# Designing an antibody Fv against an iridovirus glutaredoxin

Target, glutaredoxin from Iridoviridae: MKKKMSDRKHMLLYYSRHSSICTDLLNNLDQHKGLVELLGLTILSVDSPQARQWLRKHRGDIIKNVPCLEVDYFNRDLQFITGVDDITAYLGL

Starting Fv, numbered sequentially along each chain: VH: EVQLLESGGGLVQPGGSLRLSCAASGFIFDRYWMSWVRQAPGKGLEWVSAIFPYGGLTYYADSVKGRFTISRDNSKNTLYLQMNSLRAEDTAVYYCARLSPLLYYALDLWGRGTLVTVSS VL: QSVLTQPPSVSAAPGQKVTISCSGSSSNIGDDSVSWYQQLPGTAPKLLIYDDSKRPSGIPDRFSGSKSGTSATLGITGLQTGDEADYYCGTDDDDLYDAVFGGGTKLTVL

This is the structural model for those sequences.
Amino acid sequence: MKKKMSDRKHMLLYYSRHSSICTDLLNNLDQHKGLVELLGLTILSVDSPQARQWLRKHRGDIIKNVPCLEVDYFNRDLQFITGVDDITAYLGL
Amino acid sequence: EVQLLESGGGLVQPGGSLRLSCAASGFIFDRYWMSWVRQAPGKGLEWVSAIFPYGGLTYYADSVKGRFTISRDNSKNTLYLQMNSLRAEDTAVYYCARLSPLLYYALDLWGRGTLVTVSS
Amino acid sequence: QSVLTQPPSVSAAPGQKVTISCSGSSSNIGDDSVSWYQQLPGTAPKLLIYDDSKRPSGIPDRFSGSKSGTSATLGITGLQTGDEADYYCGTDDDDLYDAVFGGGTKLTVL
């Protein structure tokens, strides 16, 4: 509760349906739905042409590998965390 | 207390336009993909459109592409569907629906729907 | 015509079991997660099953889902008269880049 109100605004997980690593991460998150809701986590599949076009326009080349977690803070620049191990550690899973 | 409430439906002539609204309450709206789904009288469900939490990334069924525009105003917790060049086959109850972030595009919250009738 | 094919109707007596099939293709059910929705008469749809076989909180375990190849199945055991409704499968379609629904199945509890 305090972290979400004082520090983090939103989190966005970039993933691909064709990646078993991403699928495993999503299943782990599904087992922790209370944490996901508290953290304000949303997902975006990079598989569609529409999503890839949006990313090129709004994120450039920052998102090179999935899974990648984007953290939007109230008073800091965006943070990007790449790879399942670092994402899992960051989320406390 | 988590609710979606559609409005703006009504009777319109073919070729006309109509704008639907969906008011969201009881959840943090700008963290969810949102969708419109329609159901013609006596028929099944047909997906219409979806929009990314931040806007700007939109998806449309082929049957409405170029005629309908989905949008959202996150400051007002409201989803919109602008419907232009309406046809008789667009007659349906239009549902506003929320995609859960982890339910793999599953629609976990639905409004009561609003009826759009396009009569010739 | 719906991209996903469901039988138009099924029926069974209270206490019995039914299954409702949903046939698709490799571009939808074969590659993507399947959800199931219940629509009671005169009401909006409600989510029953997501990600092929998972139940949201509040859905009893007598509702089950499974997937094999390009087909999905909703199972309902211990039928109650209140289960009389229309049932829809849904999923993404990779070729259409949109969501698709089955045509719906009317369940009658006799």

Every structure here, and every gain, loss or tie in binding, is computed rather than measured.

## The heavy-chain loops and their neighbours

Step 1 changes VH R to K at position 31, G to V at 56 and T to L at 58. Together these are predicted to impair binding severely. VH R31 had hydrogen-bonded to the target's K9 backbone and packed against H10, while the other positions only grazed the target. No reliable pose emerges to show which mutation matters.

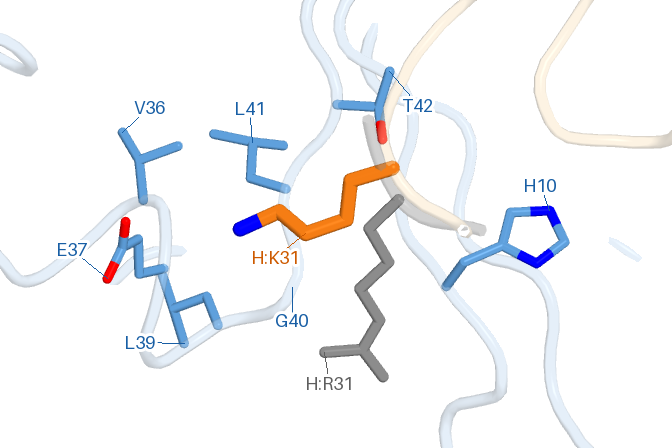
VH R to K at position 31 near target H10, G40 and T42, with the old side chain gray, the new one orange and the target blue. In every panel, a dashed line is a polar contact in that particular model; the discussion ignores those that don't recur across predictions.

Once step 2 changes Y to F at both VH position 104 and VL position 50, the Fv becomes a much weaker predicted binder. The tyrosines had hydrogen-bonded to target N27 and D30, respectively. Phenylalanine lacks their hydroxyl, a plausible cause, though the new pose is too uncertain to confirm it.

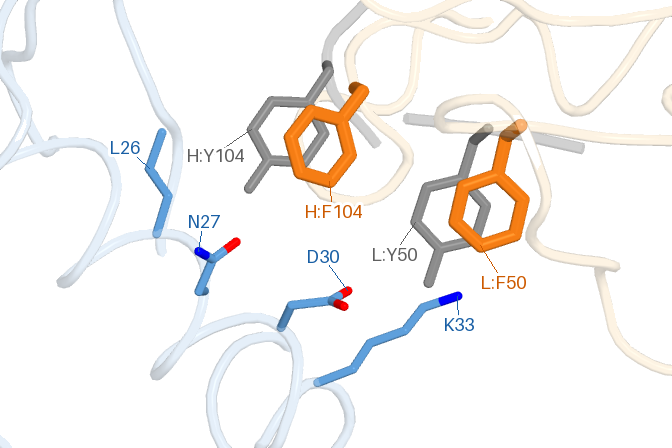
Y to F at VH 104 and VL 50, near target N27 and D30.

If you change VH P to Q at position 101 and VL L to Y at 96, predicted binding goes up. Proline hardly reached the target and cannot donate hydrogen bonds; VH Q101 bonds to the backbone of target L41 and I43. VL Y96 adds packing against target S48 and P49. The pose shifts, and step 3 becomes the current lead.

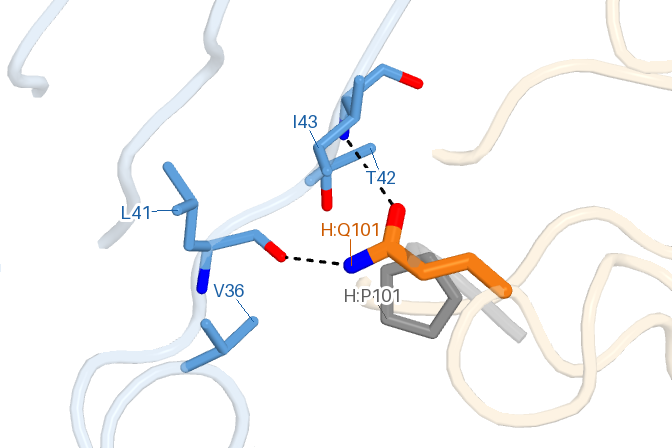
VH P to Q at position 101, beside target L41, T42 and I43.

Binding after step 4, VH G to L at position 56 and L to I at 57, is predicted to be far weaker. VH L57 had nestled against target L44, Q50, A51 and W54. Branching nearer the backbone, or losing glycine's flexibility, may spoil that fit, but no trustworthy pose is available.

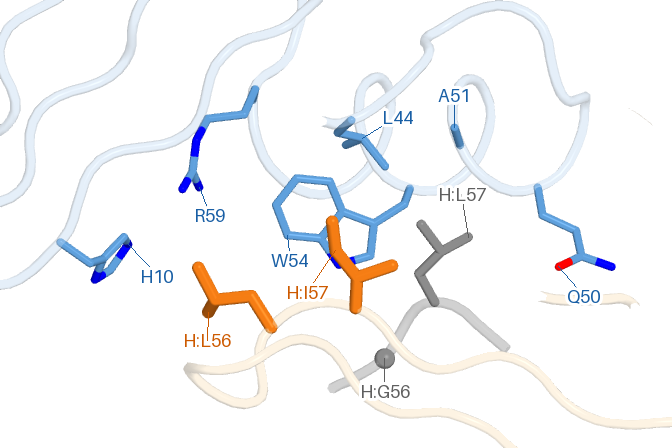
VH G to L at 56 and L to I at 57, near target L44, A51 and W54.

## CDR-H3 and the surrounding loops

Step 5 introduces VH L to Y at position 102, VH L to R at 103 and VL K to R at 54, which together improve predicted binding. VH Y102 moves from leucine's contacts around target K33 and E37 to cover L29, V36 and I43 and hydrogen-bond to D30. VH R103, where leucine made no lasting contact, forms a salt bridge with target D30. These gains apparently outweigh placing VL R54 beside the positive target K33. This is now the current lead.

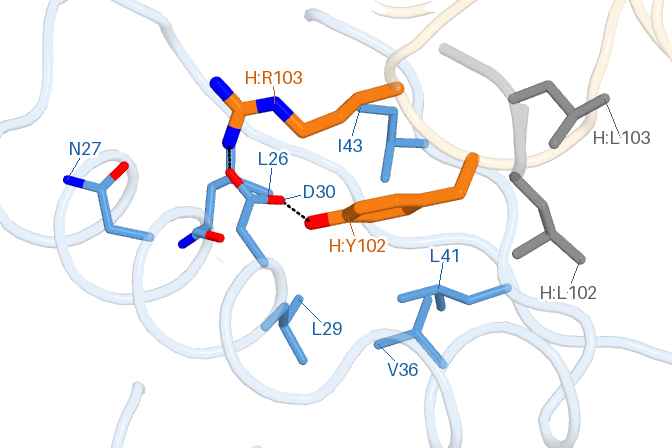
VH L to Y at 102 and L to R at 103, near target L26, D30 and I43, with the old binder overlaid on the new pose.

With step 6's VH Q to N at position 101, VH Y to L at 102 and VL D to Y at 94, the Fv becomes a weaker predicted binder. The shorter asparagine loses hydrogen bonds to target G40 and T42, leucine loses the bond to D30, and the salt bridge from VL D94 to target R17 disappears. Any of these could contribute.

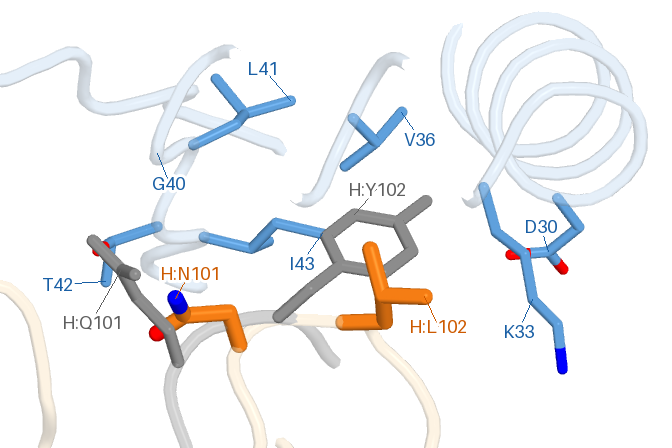
VH Q to N at 101 and Y to L at 102, near target D30, G40 and T42.

If you change VH Q to V at position 101 and Y to N at 104 in step 7, predicted binding stays about level. Hydrogen bonds to target G40, T42, D30 and K33 vanish. New packing against target E37 and relief of the repulsion between VL R54 and target K33 may compensate. The current lead stands.

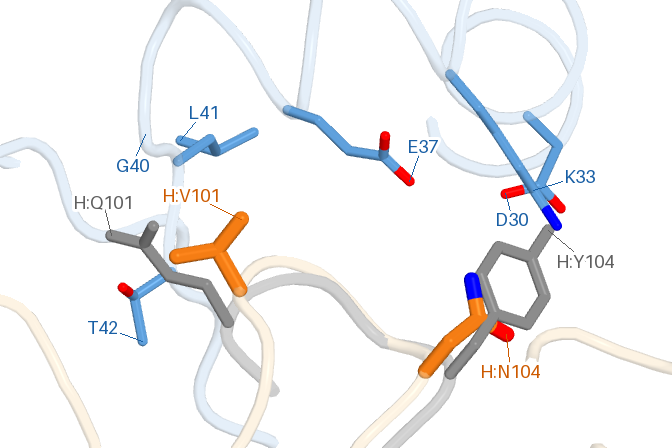
VH Q to V at 101 and Y to N at 104, near target K33, E37 and T42.

Binding after step 8, VH G to A at position 55 and VL Y to S at 96, is predicted to be weaker. Alanine preserves the backbone hydrogen bond to target W54, whereas serine loses the ring's packing on S48. That suggests VL 96 needs bulk, although the mutations are not separated.

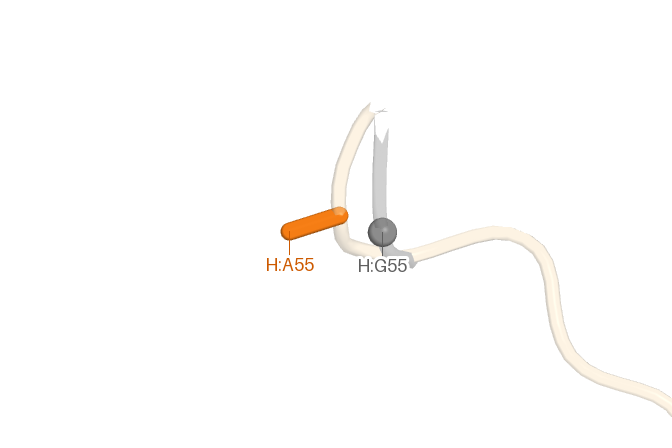
VH G to A at position 55, with no target residue close enough to draw.

Step 9 brings VH G to W at position 56, VH R to T at 103 and VL D to E at 93, which impair predicted binding. Tryptophan gains packing on target L12 and W54, but the pose shifts and salt bridges to target D30 and R17 are lost. The added surface seems not to repay those losses.

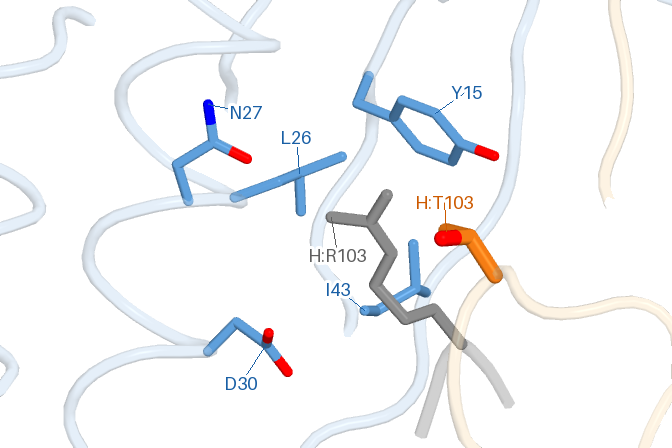
VH R to T at position 103, near target Y15, L26 and D30.

After step 10 changes VH R to D at position 31, R to K at 103 and Y to Q at 105, the Fv is a weaker predicted binder. Aspartate bonds to target H10 instead of the K9 backbone, and glutamine loses the bond to the I43 backbone. Lysine stays positive yet bonds to target N27 rather than D30, so charge alone may not replace arginine.

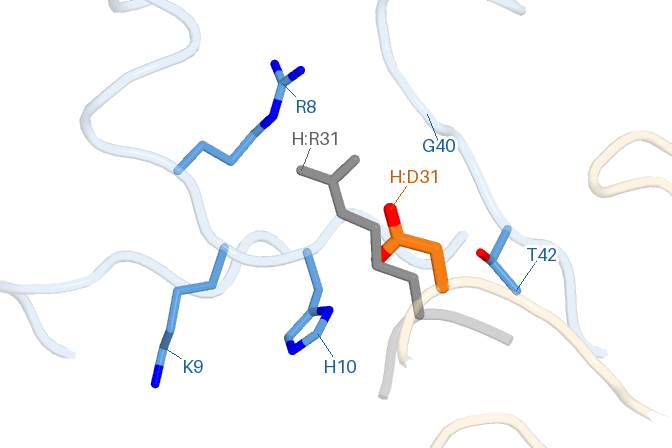
VH R to D at position 31, near target K9, H10 and T42.

## CDR-H1 and the light-chain contacts

If you make step 11's mutations, VH R to H at position 31, W to S at 33 and Y to H at 104, predicted binding drops sharply. VH H31 keeps arginine's hydrogen bonds, but VH S33 loses the packing on target L44 and VH H104 loses D30 and K33. Since step 7 tolerates a smaller residue at VH 104, the lost tryptophan is a reasonable suspect.

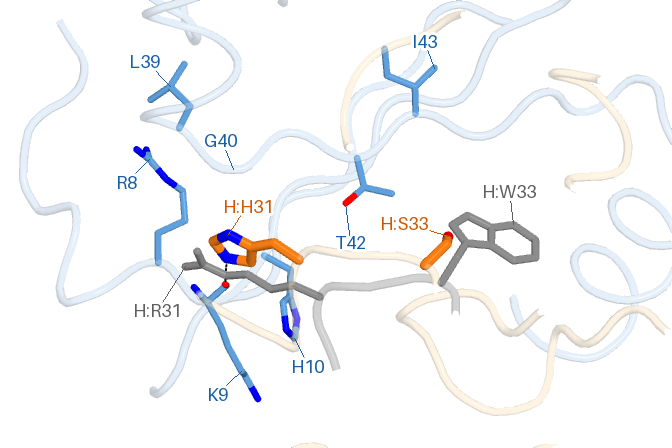
VH R to H at 31 and W to S at 33, near target K9, T42 and I43.

Binding after step 12, VH W to F at position 33, VL D to Y at 32 and VL D to G at 94, is predicted to be stronger. VH F33 retains an aromatic ring, now against target T42 instead of L44. VL Y32 hydrogen-bonds to target R17, which the shorter aspartate only brushed, while VL G94 gives up a salt bridge there. VH Y104 also gains contact with target E37. All three mutations enter the current lead, sharing the credit.

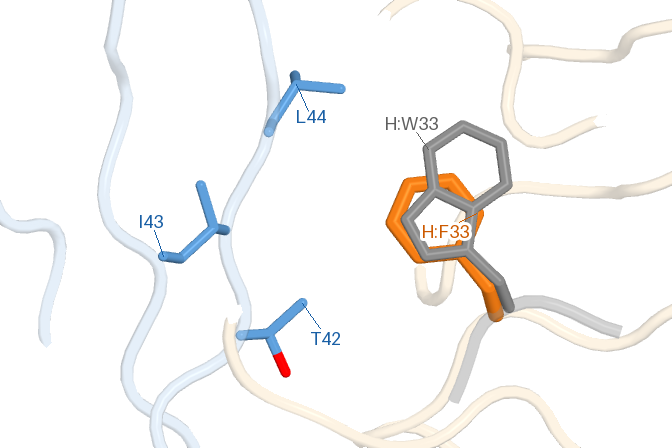
VH W to F at position 33, beside target T42, I43 and L44.

Step 13 changes VL Y to L at position 50, G to I at 94 and Y to S at 97, greatly impairing predicted binding. VL 50 loses its hydrogen bond to target E37. Serine, probably too short, loses tyrosine's bonds to the target's I43 and S45 backbone and its packing on L44. Isoleucine adds no stable contact.

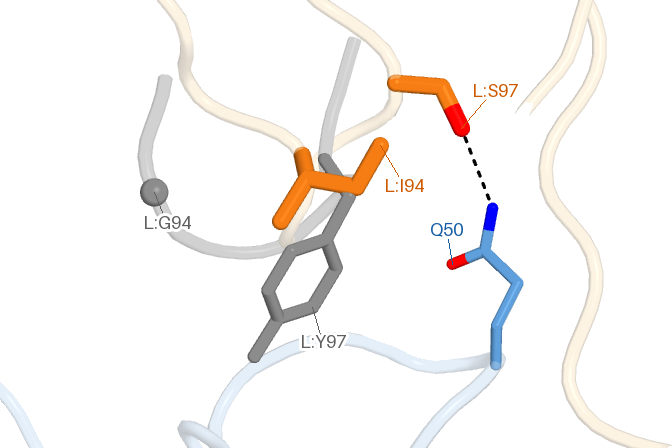
VL Y to S at 97 and G to I at 94, with target Q50 and the old binder overlaid on the new pose.

Once step 14 introduces VH Y to T at position 54, VL Y to T at 50 and VL D to E at 95, the Fv becomes a far weaker predicted binder. VH Y54 had packed on target H10, L12 and W54 and bonded to E70, VL Y50 had bonded to E37, and VL D95 had paired with R17. Without a dependable pose, the cause stays open.

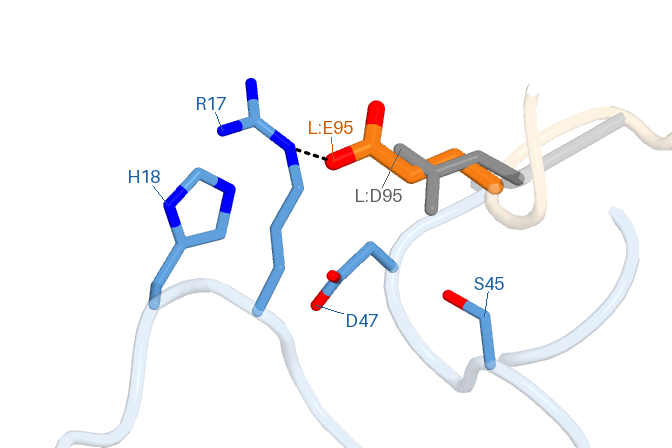
VL D to E at position 95, near target R17, S45 and D47.

If you change VH F to M at position 33, G to P at 56 and T to I at 58 in step 15, predicted binding falls steeply. Flexible methionine loses the ring's contact with target T42. Proline touches target W54 but may distort its loop: the pose shifts and VH F52 leaves W54.

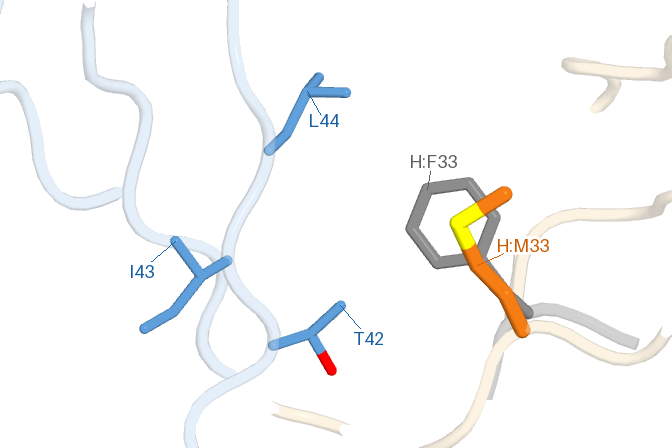
VH F to M at position 33, near target T42 and L44.

Binding after step 16, VH R to L at position 31, VH Q to L at 101 and VL Y to G at 97, is predicted to be much weaker. The leucine side chains cannot reproduce the hydrogen bonds to target K9, G40 and T42, and glycine abandons I43, L44 and S45. Step 7 tolerates valine at VH 101, so the other mutations seem likelier causes.

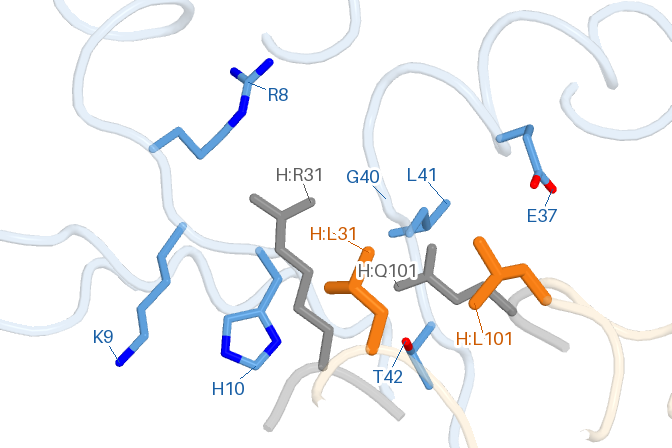
VH R to L at 31 and Q to L at 101, near target K9, G40 and T42.

Step 17 makes VH Y to L at position 104, VL R to Q at 54 and VL Y to H at 96, which badly impair predicted binding. None of the replacements holds a steady contact. Packing on target K33 and S48 to Q50 goes, along with a hydrogen bond and salt bridge to E37, probably too much to lose together.

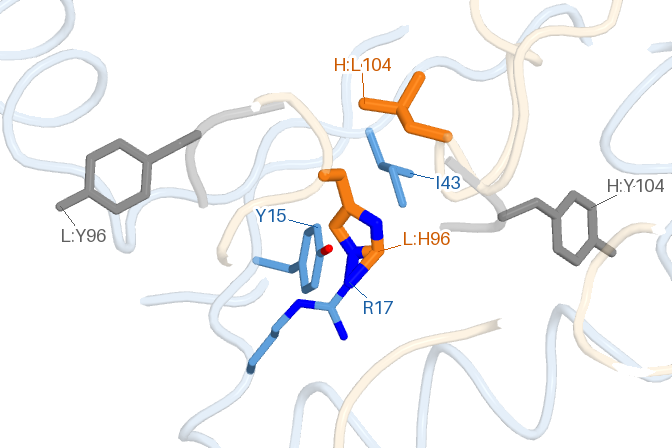
VH Y to L at 104 and VL Y to H at 96, with target Y15, R17 and I43 and the old binder overlaid on the new pose.

## The whole interface

The best design is step 12's, which also carries the mutations of steps 3 and 5. It is predicted to bind far better than the starting Fv, with a confidently modelled interface.

Final sequence: VH: EVQLLESGGGLVQPGGSLRLSCAASGFIFDRYFMSWVRQAPGKGLEWVSAIFPYGGLTYYADSVKGRFTISRDNSKNTLYLQMNSLRAEDTAVYYCARLSQYRYYALDLWGRGTLVTVSS VL: QSVLTQPPSVSAAPGQKVTISCSGSSSNIGDYSVSWYQQLPGTAPKLLIYDDSRRPSGIPDRFSGSKSGTSATLGITGLQTGDEADYYCGTDDGDYYDAVFGGGTKLTVL

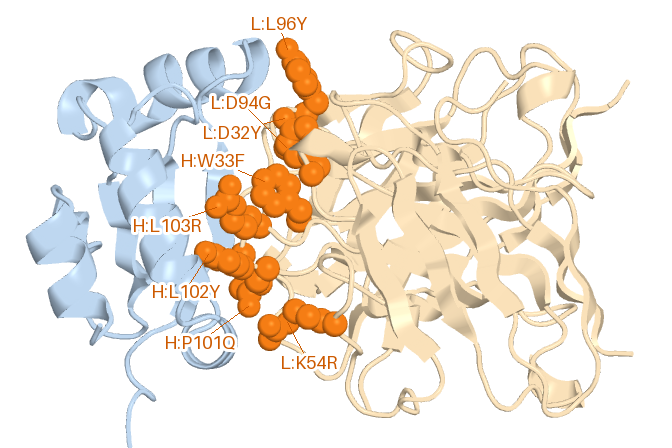
The final complex, with the target pale blue, the binder pale orange and mutated side chains as orange spheres.

Although no step isolates a single mutation, the predictions favor side chains that both pack and hydrogen-bond. Along the target's helical face, that means tyrosine at VH 102 and arginine at VH 103 around D30, with tyrosines at VH 104 and VL 50 and arginine at VL 54 around E37. The target's strands suit an aromatic at VH 33, tyrosine at VL 97 and arginine at VH 31. Glutamine fits at VH 101, though that position appears more forgiving.

The target's L12, L44 and W54 patch takes VH F52, Y54 and L57. Target R17 is met by tyrosine at VL 32 and aspartate at VL 95, and S48 to Q50 by tyrosine at VL 96. The predictions favor keeping the glycine at VH 56, avoiding small replacements for the rings at VH 33, VL 96 and VL 97, and treating even conservative swaps, such as R to K or Y to F, with caution.